Substitutions in a nanobody against a DUF2958 protein

The target was a DUF2958 domain-containing protein from Bacteroides uniformis.

Target sequence: MCRLMTTQLAEALEGYPLYSQDGKGKEAVCRAVFALGPVRWFILEGNREDDDVILFGIVVGLMEDEYGYISLNELSDVELDLSAQGIGKLQVRQQ

Starting nanobody, numbered sequentially: EVQLVESGGGLVQPGGSLRLSCAASGYSIRLFINGWYRQAPGKGREFVAAILTPRVTSYADSVKGRFTISRDNSKNTVYLQMNSLRAEDTAVYYCAARGILNLSIKYWGQGTQVTVSS

Predicted starting complex, target first:
Amino acid sequence: MCRLMTTQLAEALEGYPLYSQDGKGKEAVCRAVFALGPVRWFILEGNREDDDVILFGIVVGLMEDEYGYISLNELSDVELDLSAQGIGKLQVRQQ
Amino acid sequence: EVQLVESGGGLVQPGGSLRLSCAASGYSIRLFINGWYRQAPGKGREFVAAILTPRVTSYADSVKGRFTISRDNSKNTVYLQMNSLRAEDTAVYYCAARGILNLSIKYWGQGTQVTVSS
């Protein structure tokens, strides 16, 4: 399991498999929030699929807001290297 | 002085491919969210794609599976690979950049024309 797969995330996704909030638009319930620098992932749904978790949510801060599917393993491996700016290397964190 | 210069536009047949480049100067693209927008005649500017890191990207629904945004930090250049082009992709394509450390910093290129016509 990757570092972002916590008991809290597993509990937050319980009852919210992929497609369970289709058609709700603004009424969809956010189950978890991830962040990297200015970017936020507002997670609505997720399924365990093999050794990964496939999430669905809204990505905010990448020019425009967009719905998308996110691999939790890929998200956990993302690194934003700001070492030259004296900040260091940032990883995605649950908020 | 900051400049973003797009290139690679042109006339292409439906089903064809083009690769757009956005050469940046005056800043490091690593410190920015880089993206592409497009504007067809008589329409508003519409989002196409954005990239924060090679693994953190987003695409408009109309281009998913056909377009790929990428970057080359050593050349300070952002790319948009456009495959399976359609008539509705005809537009002026603009690159854009938004500061990671200061989101109020925004830069735009001059645009490059892409025309998809048989």

None of these binders was made or assayed, and every structure and effect on binding is a prediction.

The first variant changed R to Y at position 98, in CDR3, and the modelled interface improved. The starting nanobody had no reliable placement on the target, whereas Y98 lay against target M63. An aromatic ring probably suited this nonpolar methionine better than a charged arginine did. This variant became the current lead.

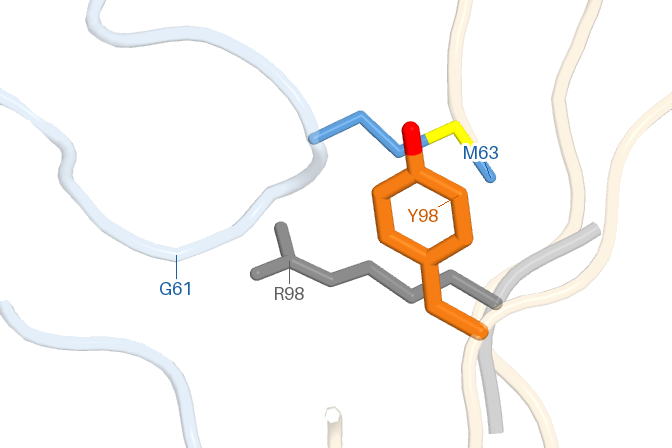
R to Y at position 98 near target G61 and M63, with the old side chain gray, the new one orange and target residues blue. The close-ups each come from a single predicted structure, whose polar contacts are dashed; the text goes by what most predictions agree on, which may be fewer bonds.

Combining G to E at position 35, R to I at 55, Y to T at 59 and Y to I at 98 was expected to hurt greatly. No dependable complex emerged. The variant gave up the ring on target M63, put a charge near that methionine and removed a positive charge near target E74 and D77. Any of these could have contributed.

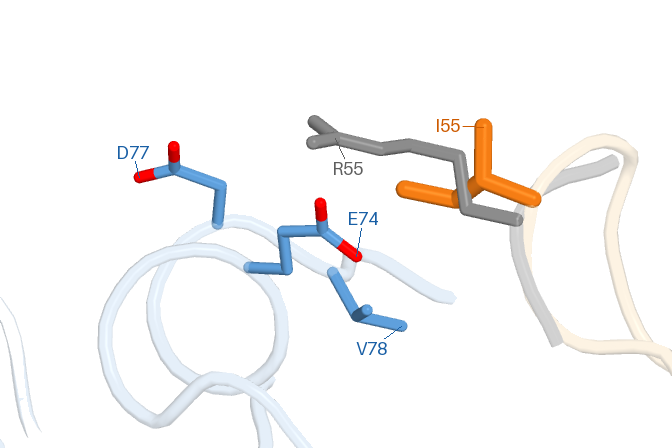
R to I at position 55, overlaid on the lead's pose, near target E74, D77 and V78.

With I to W at position 33 and I to V at 100, the modelled interface deteriorated sharply, leaving the binder's position uncertain. I33 had rested on target M63, and I100 on target P38 and L80. Tryptophan may have crowded the first site, or valine may have underfilled the second.

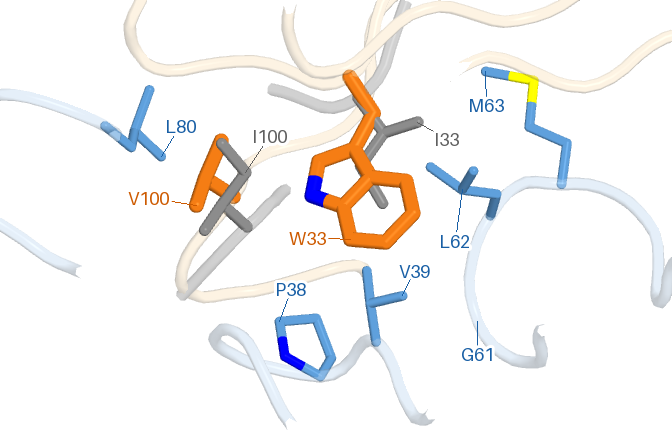
I to W at position 33 and I to V at 100, near target P38, M63 and L80.

Changing R to N at position 30 and Y to P at 59 left the modelled interface about as good as before. Residue 30 traded glancing contacts with target L82 and Q85 for one with D81, and residue 59 still only grazed target E66. Binder K64 gained a hydrogen bond to the backbone of target Y67, while binder L52 lost its packing on target L80, possibly an even exchange. Neither substitution was kept.

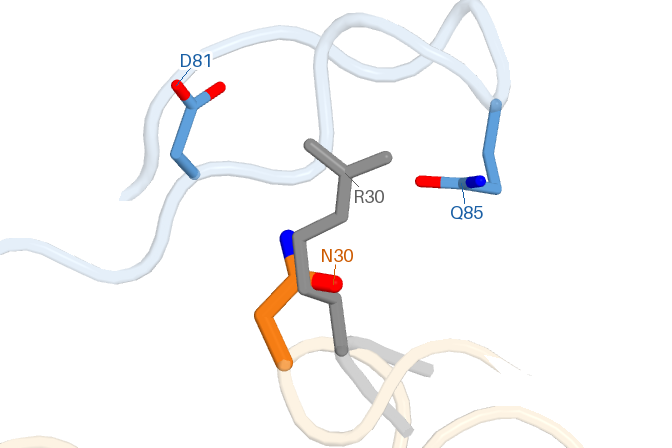
R to N at position 30, near target D81 and Q85.

The next variant carried R to T at position 30, G to V at 35, A to M at 50 and V to Y at 56, and was expected to hurt severely. It could not be placed reliably. A50 had fitted against target L62 and M63, and V56 against target W41 and V78, so larger side chains may have lacked room.

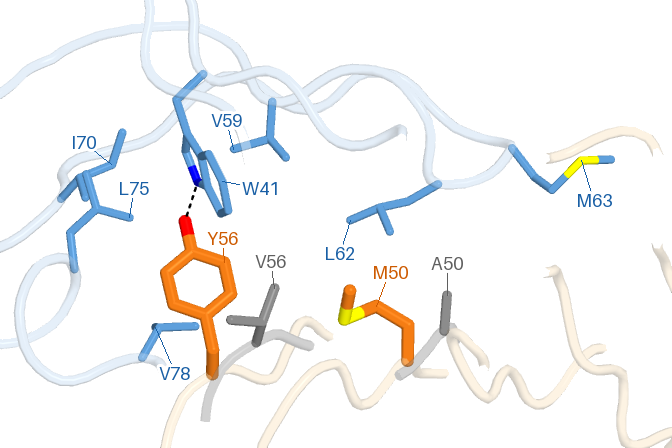
V to Y at position 56 and A to M at 50, near target W41, L62, M63 and V78.

N to A at position 34, in CDR1, made the modelled interface deteriorate greatly, and no convincing arrangement remained. N34 had only brushed target M63, so its contacts did not explain so large an effect.

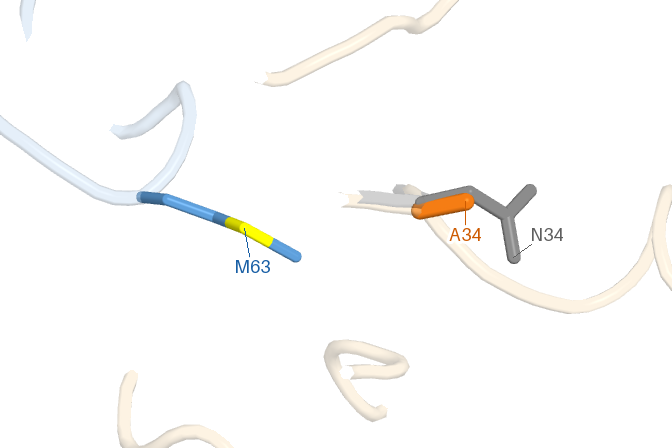
N to A at position 34, overlaid on the lead's pose, near target M63.

V to W at position 56, in CDR2, was expected to hurt. Tryptophan kept valine's contacts with target W41 and V78 and also reached I70 and L75. Elsewhere, binder L31 gained packing on target L82, and binder Y37 lost its hydrogen bond to target E64, instead packing against M63 and bonding to its backbone. The bulky ring may have shifted the binder, a reminder that more contact need not mean a better fit.

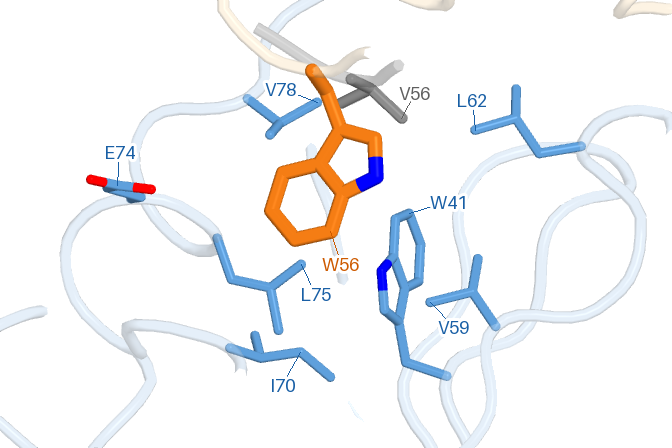
V to W at position 56, near target W41, I70, L75 and V78.

When I to S at position 33 was paired with T to G at 53, the modelled interface deteriorated drastically and lost its defined geometry. I33 had covered target M63, and T53 had leaned on target L80. Both substitutions removed carbon atoms from nonpolar contacts, a plausible cause, though neither was tried alone.

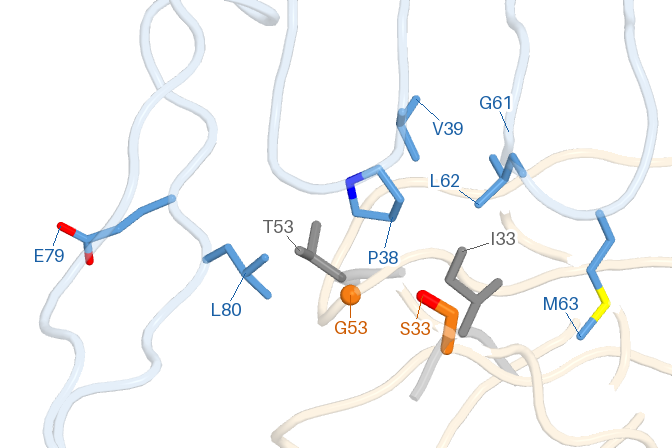
I to S at position 33 and T to G at 53, overlaid on the lead's pose, near target M63 and L80.

I to W at position 33, now with T to W at 57, was expected to hurt badly. Again no trustworthy complex formed. T57 had made only slight contact with target L62, while I33 had packed against target M63. Both variants containing W33 had fared poorly, which suggested limited room there without isolating the cause.

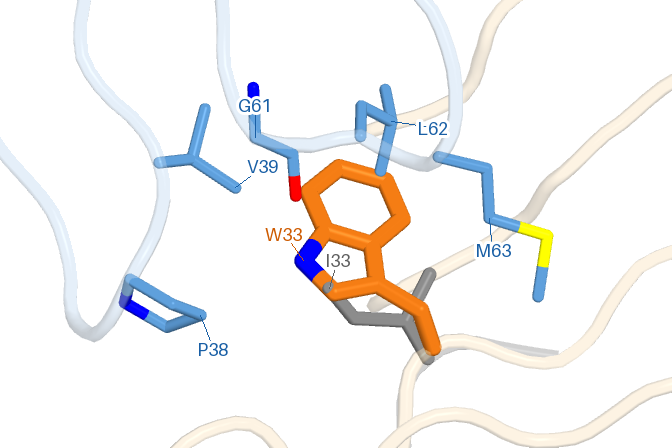
I to W at position 33, overlaid on the lead's pose, near target P38, L62 and M63.

The modelled interface improved with R to S at position 30 and L to F at 101. Where R30 had skimmed target L82 and Q85, the short S30 made a hydrogen bond to Q85. F101 retained leucine's contact with target I87 and extended to L82, as a broad ring can across neighboring aliphatic side chains. Either could have supplied the gain, and both entered the current lead.

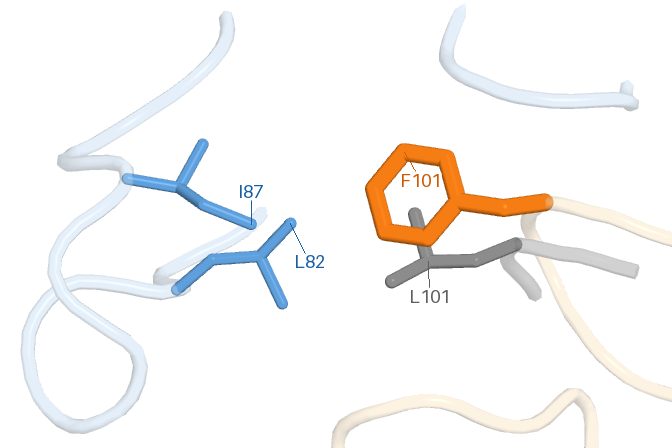
L to F at position 101, near target L82 and I87.

Together, N to M at position 34, G to F at 35, Y to N at 59 and I to F at 100 were expected to hurt greatly. The binder's placement became uncertain. Bulk had been added at 34 and 35, both close to target M63, and at 100, which sat on target P38. Crowding was a reasonable inference, but could not be pinned on one site.

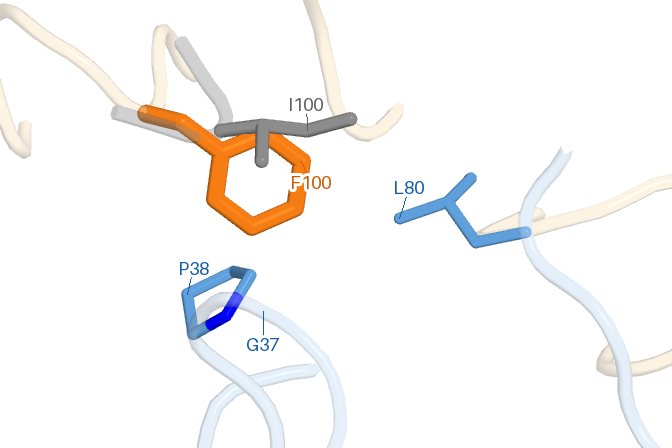
I to F at position 100, overlaid on the lead's pose, near target G37, P38 and L80.

After S to I at position 30, L to I at 52, T to I at 57 and Y to K at 98, the modelled interface deteriorated severely, with no credible docking left. I30 lacked the hydroxyl that had bonded to target Q85, and K98 put a positive charge back beside target M63. Isoleucine, which branches nearer the backbone, may also have fitted poorly where L52 had nestled among target L36, V39 and L80.

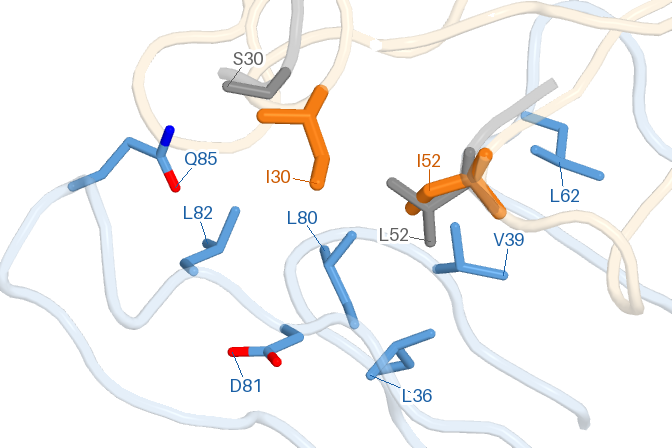
L to I at position 52 and S to I at 30, near target L36, V39, L80 and Q85.

Y to S at position 59, in CDR2, was expected neither to help nor to hurt. Both side chains made only marginal contact with target E66, so the ring apparently contributed little. The current lead stood.

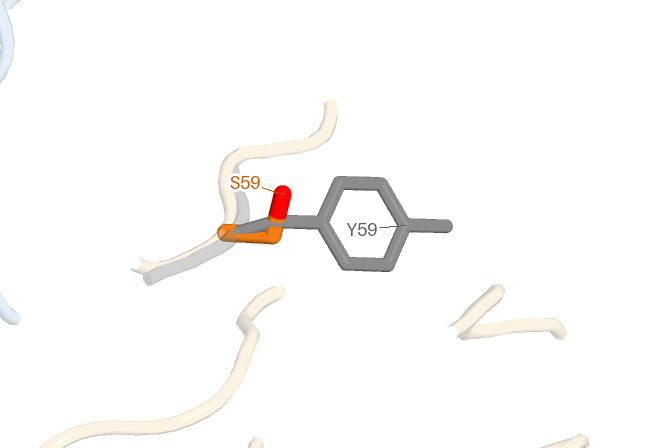
Y to S at position 59, with no target residue close enough to be drawn.

T to I at position 57 left the modelled interface essentially level. Isoleucine still grazed target L62 but lost threonine's faint contact with E66, while neighboring binder V56 gained packing on L62. Position 57 seemed peripheral, and the current lead was unchanged.

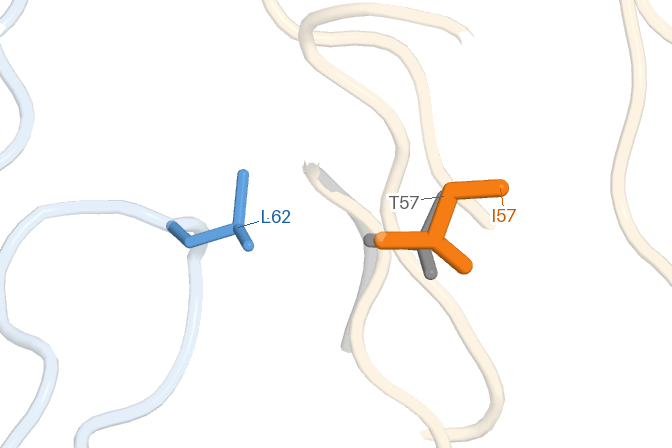
T to I at position 57, near target L62.

A variant with S to W at position 28, T to S at 53, S to L at 58 and A to R at 96 was expected to hurt heavily. It had no dependable placement. Leucine could not reproduce the hydrogen bond from S58 to target E66, and serine lacked the methyl group of T53, which had packed against target L80. Large side chains also arrived near target Q85 and M63, so several explanations remained open.

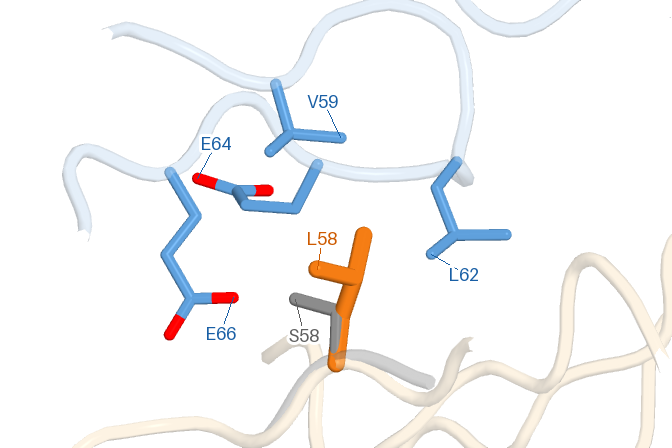
S to L at position 58, overlaid on the lead's pose, near target L62, E64 and E66.

L to R at position 103, in CDR3, caused the modelled interface to deteriorate. Arginine kept the contact with target P38 and added packing and a backbone hydrogen bond at target G61, while binder V56 gained contact with target L62. These gains did not explain the outcome, although shielding a charge from water beside a nonpolar proline may have been costly.

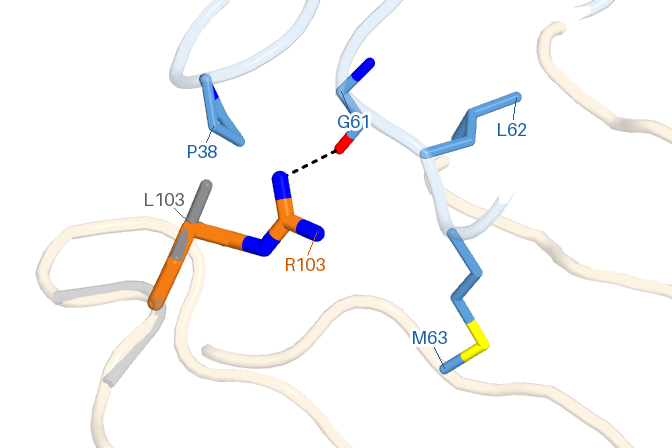
L to R at position 103, near target P38 and G61.

N to A at position 34, T to I at 57, Y to S at 59 and L to V at 103 were together expected to help. V103 stayed on target P38, while A34, I57 and S59 lightly touched target M63, L62 and E66, respectively. Binder V56 gained packing on L62, but that had also occurred in variants that did not improve, so the contacts left the gain unexplained. A34 had been very damaging alone in an earlier lead, suggesting that its effect depended on context. All four substitutions were carried forward.

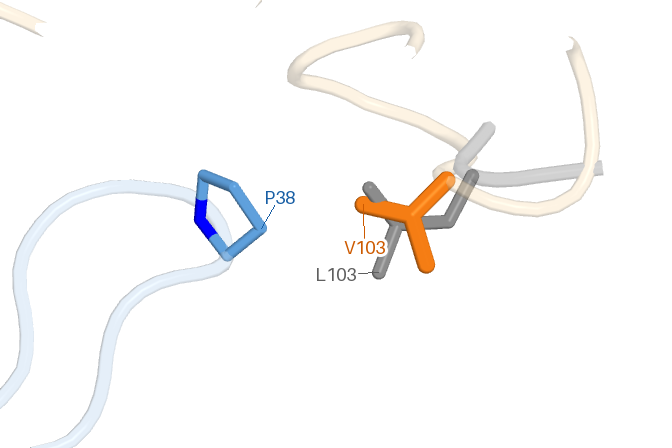
L to V at position 103, near target P38.

This variant was the best overall, combining S30, A34, I57, S59, Y98, F101 and V103. Its modelled interface was far better than the starting design's, though predicted with only moderate confidence.

Final nanobody: EVQLVESGGGLVQPGGSLRLSCAASGYSISLFIAGWYRQAPGKGREFVAAILTPRVISSADSVKGRFTISRDNSKNTVYLQMNSLRAEDTAVYYCAAYGIFNVSIKYWGQGTQVTVSS

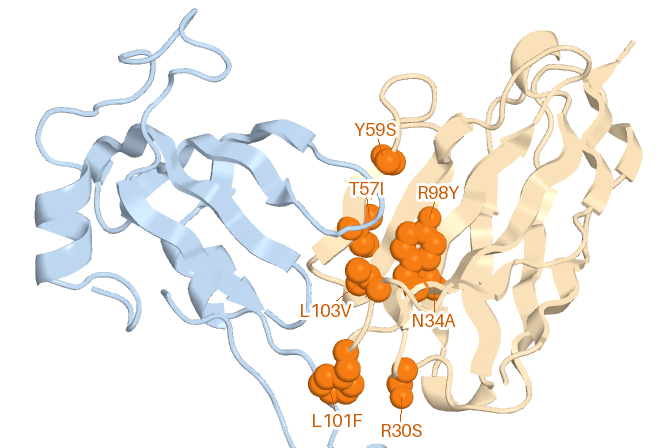
The whole final complex, with the target pale blue, the binder pale orange and side chains that differ from the start as orange spheres.

The predictions favored a closely fitted nonpolar core with polar contacts around it. Target M63 was covered by binder I33, F47, A50 and Y98, and the tyrosine was the only substitution to help on its own. Binder L52, T53 and V56 supplied modestly sized side chains for the patch formed by target L36, V39, W41, L62, V78 and L80. Target P38 took the aliphatic binder residues I33, I100 and V103, while target L82 and I87 accommodated the ring of binder F101.

Around this core, the favored design used binder S28 and S30 to hydrogen bond with target Q85. It met the target's acidic residues with hydrogen bonds from binder Y37 to E64 and S58 to E66, and salt bridges from binder R55 to D77 and K64 to E66. Binder positions 57 and 59 tolerated some variation. The predictions argued against tryptophan at 56 and arginine at 98 or 103. Less certainly, because those substitutions came in groups, they also disfavored added bulk at 33, 35 or 50 and smaller side chains at 33 or 53.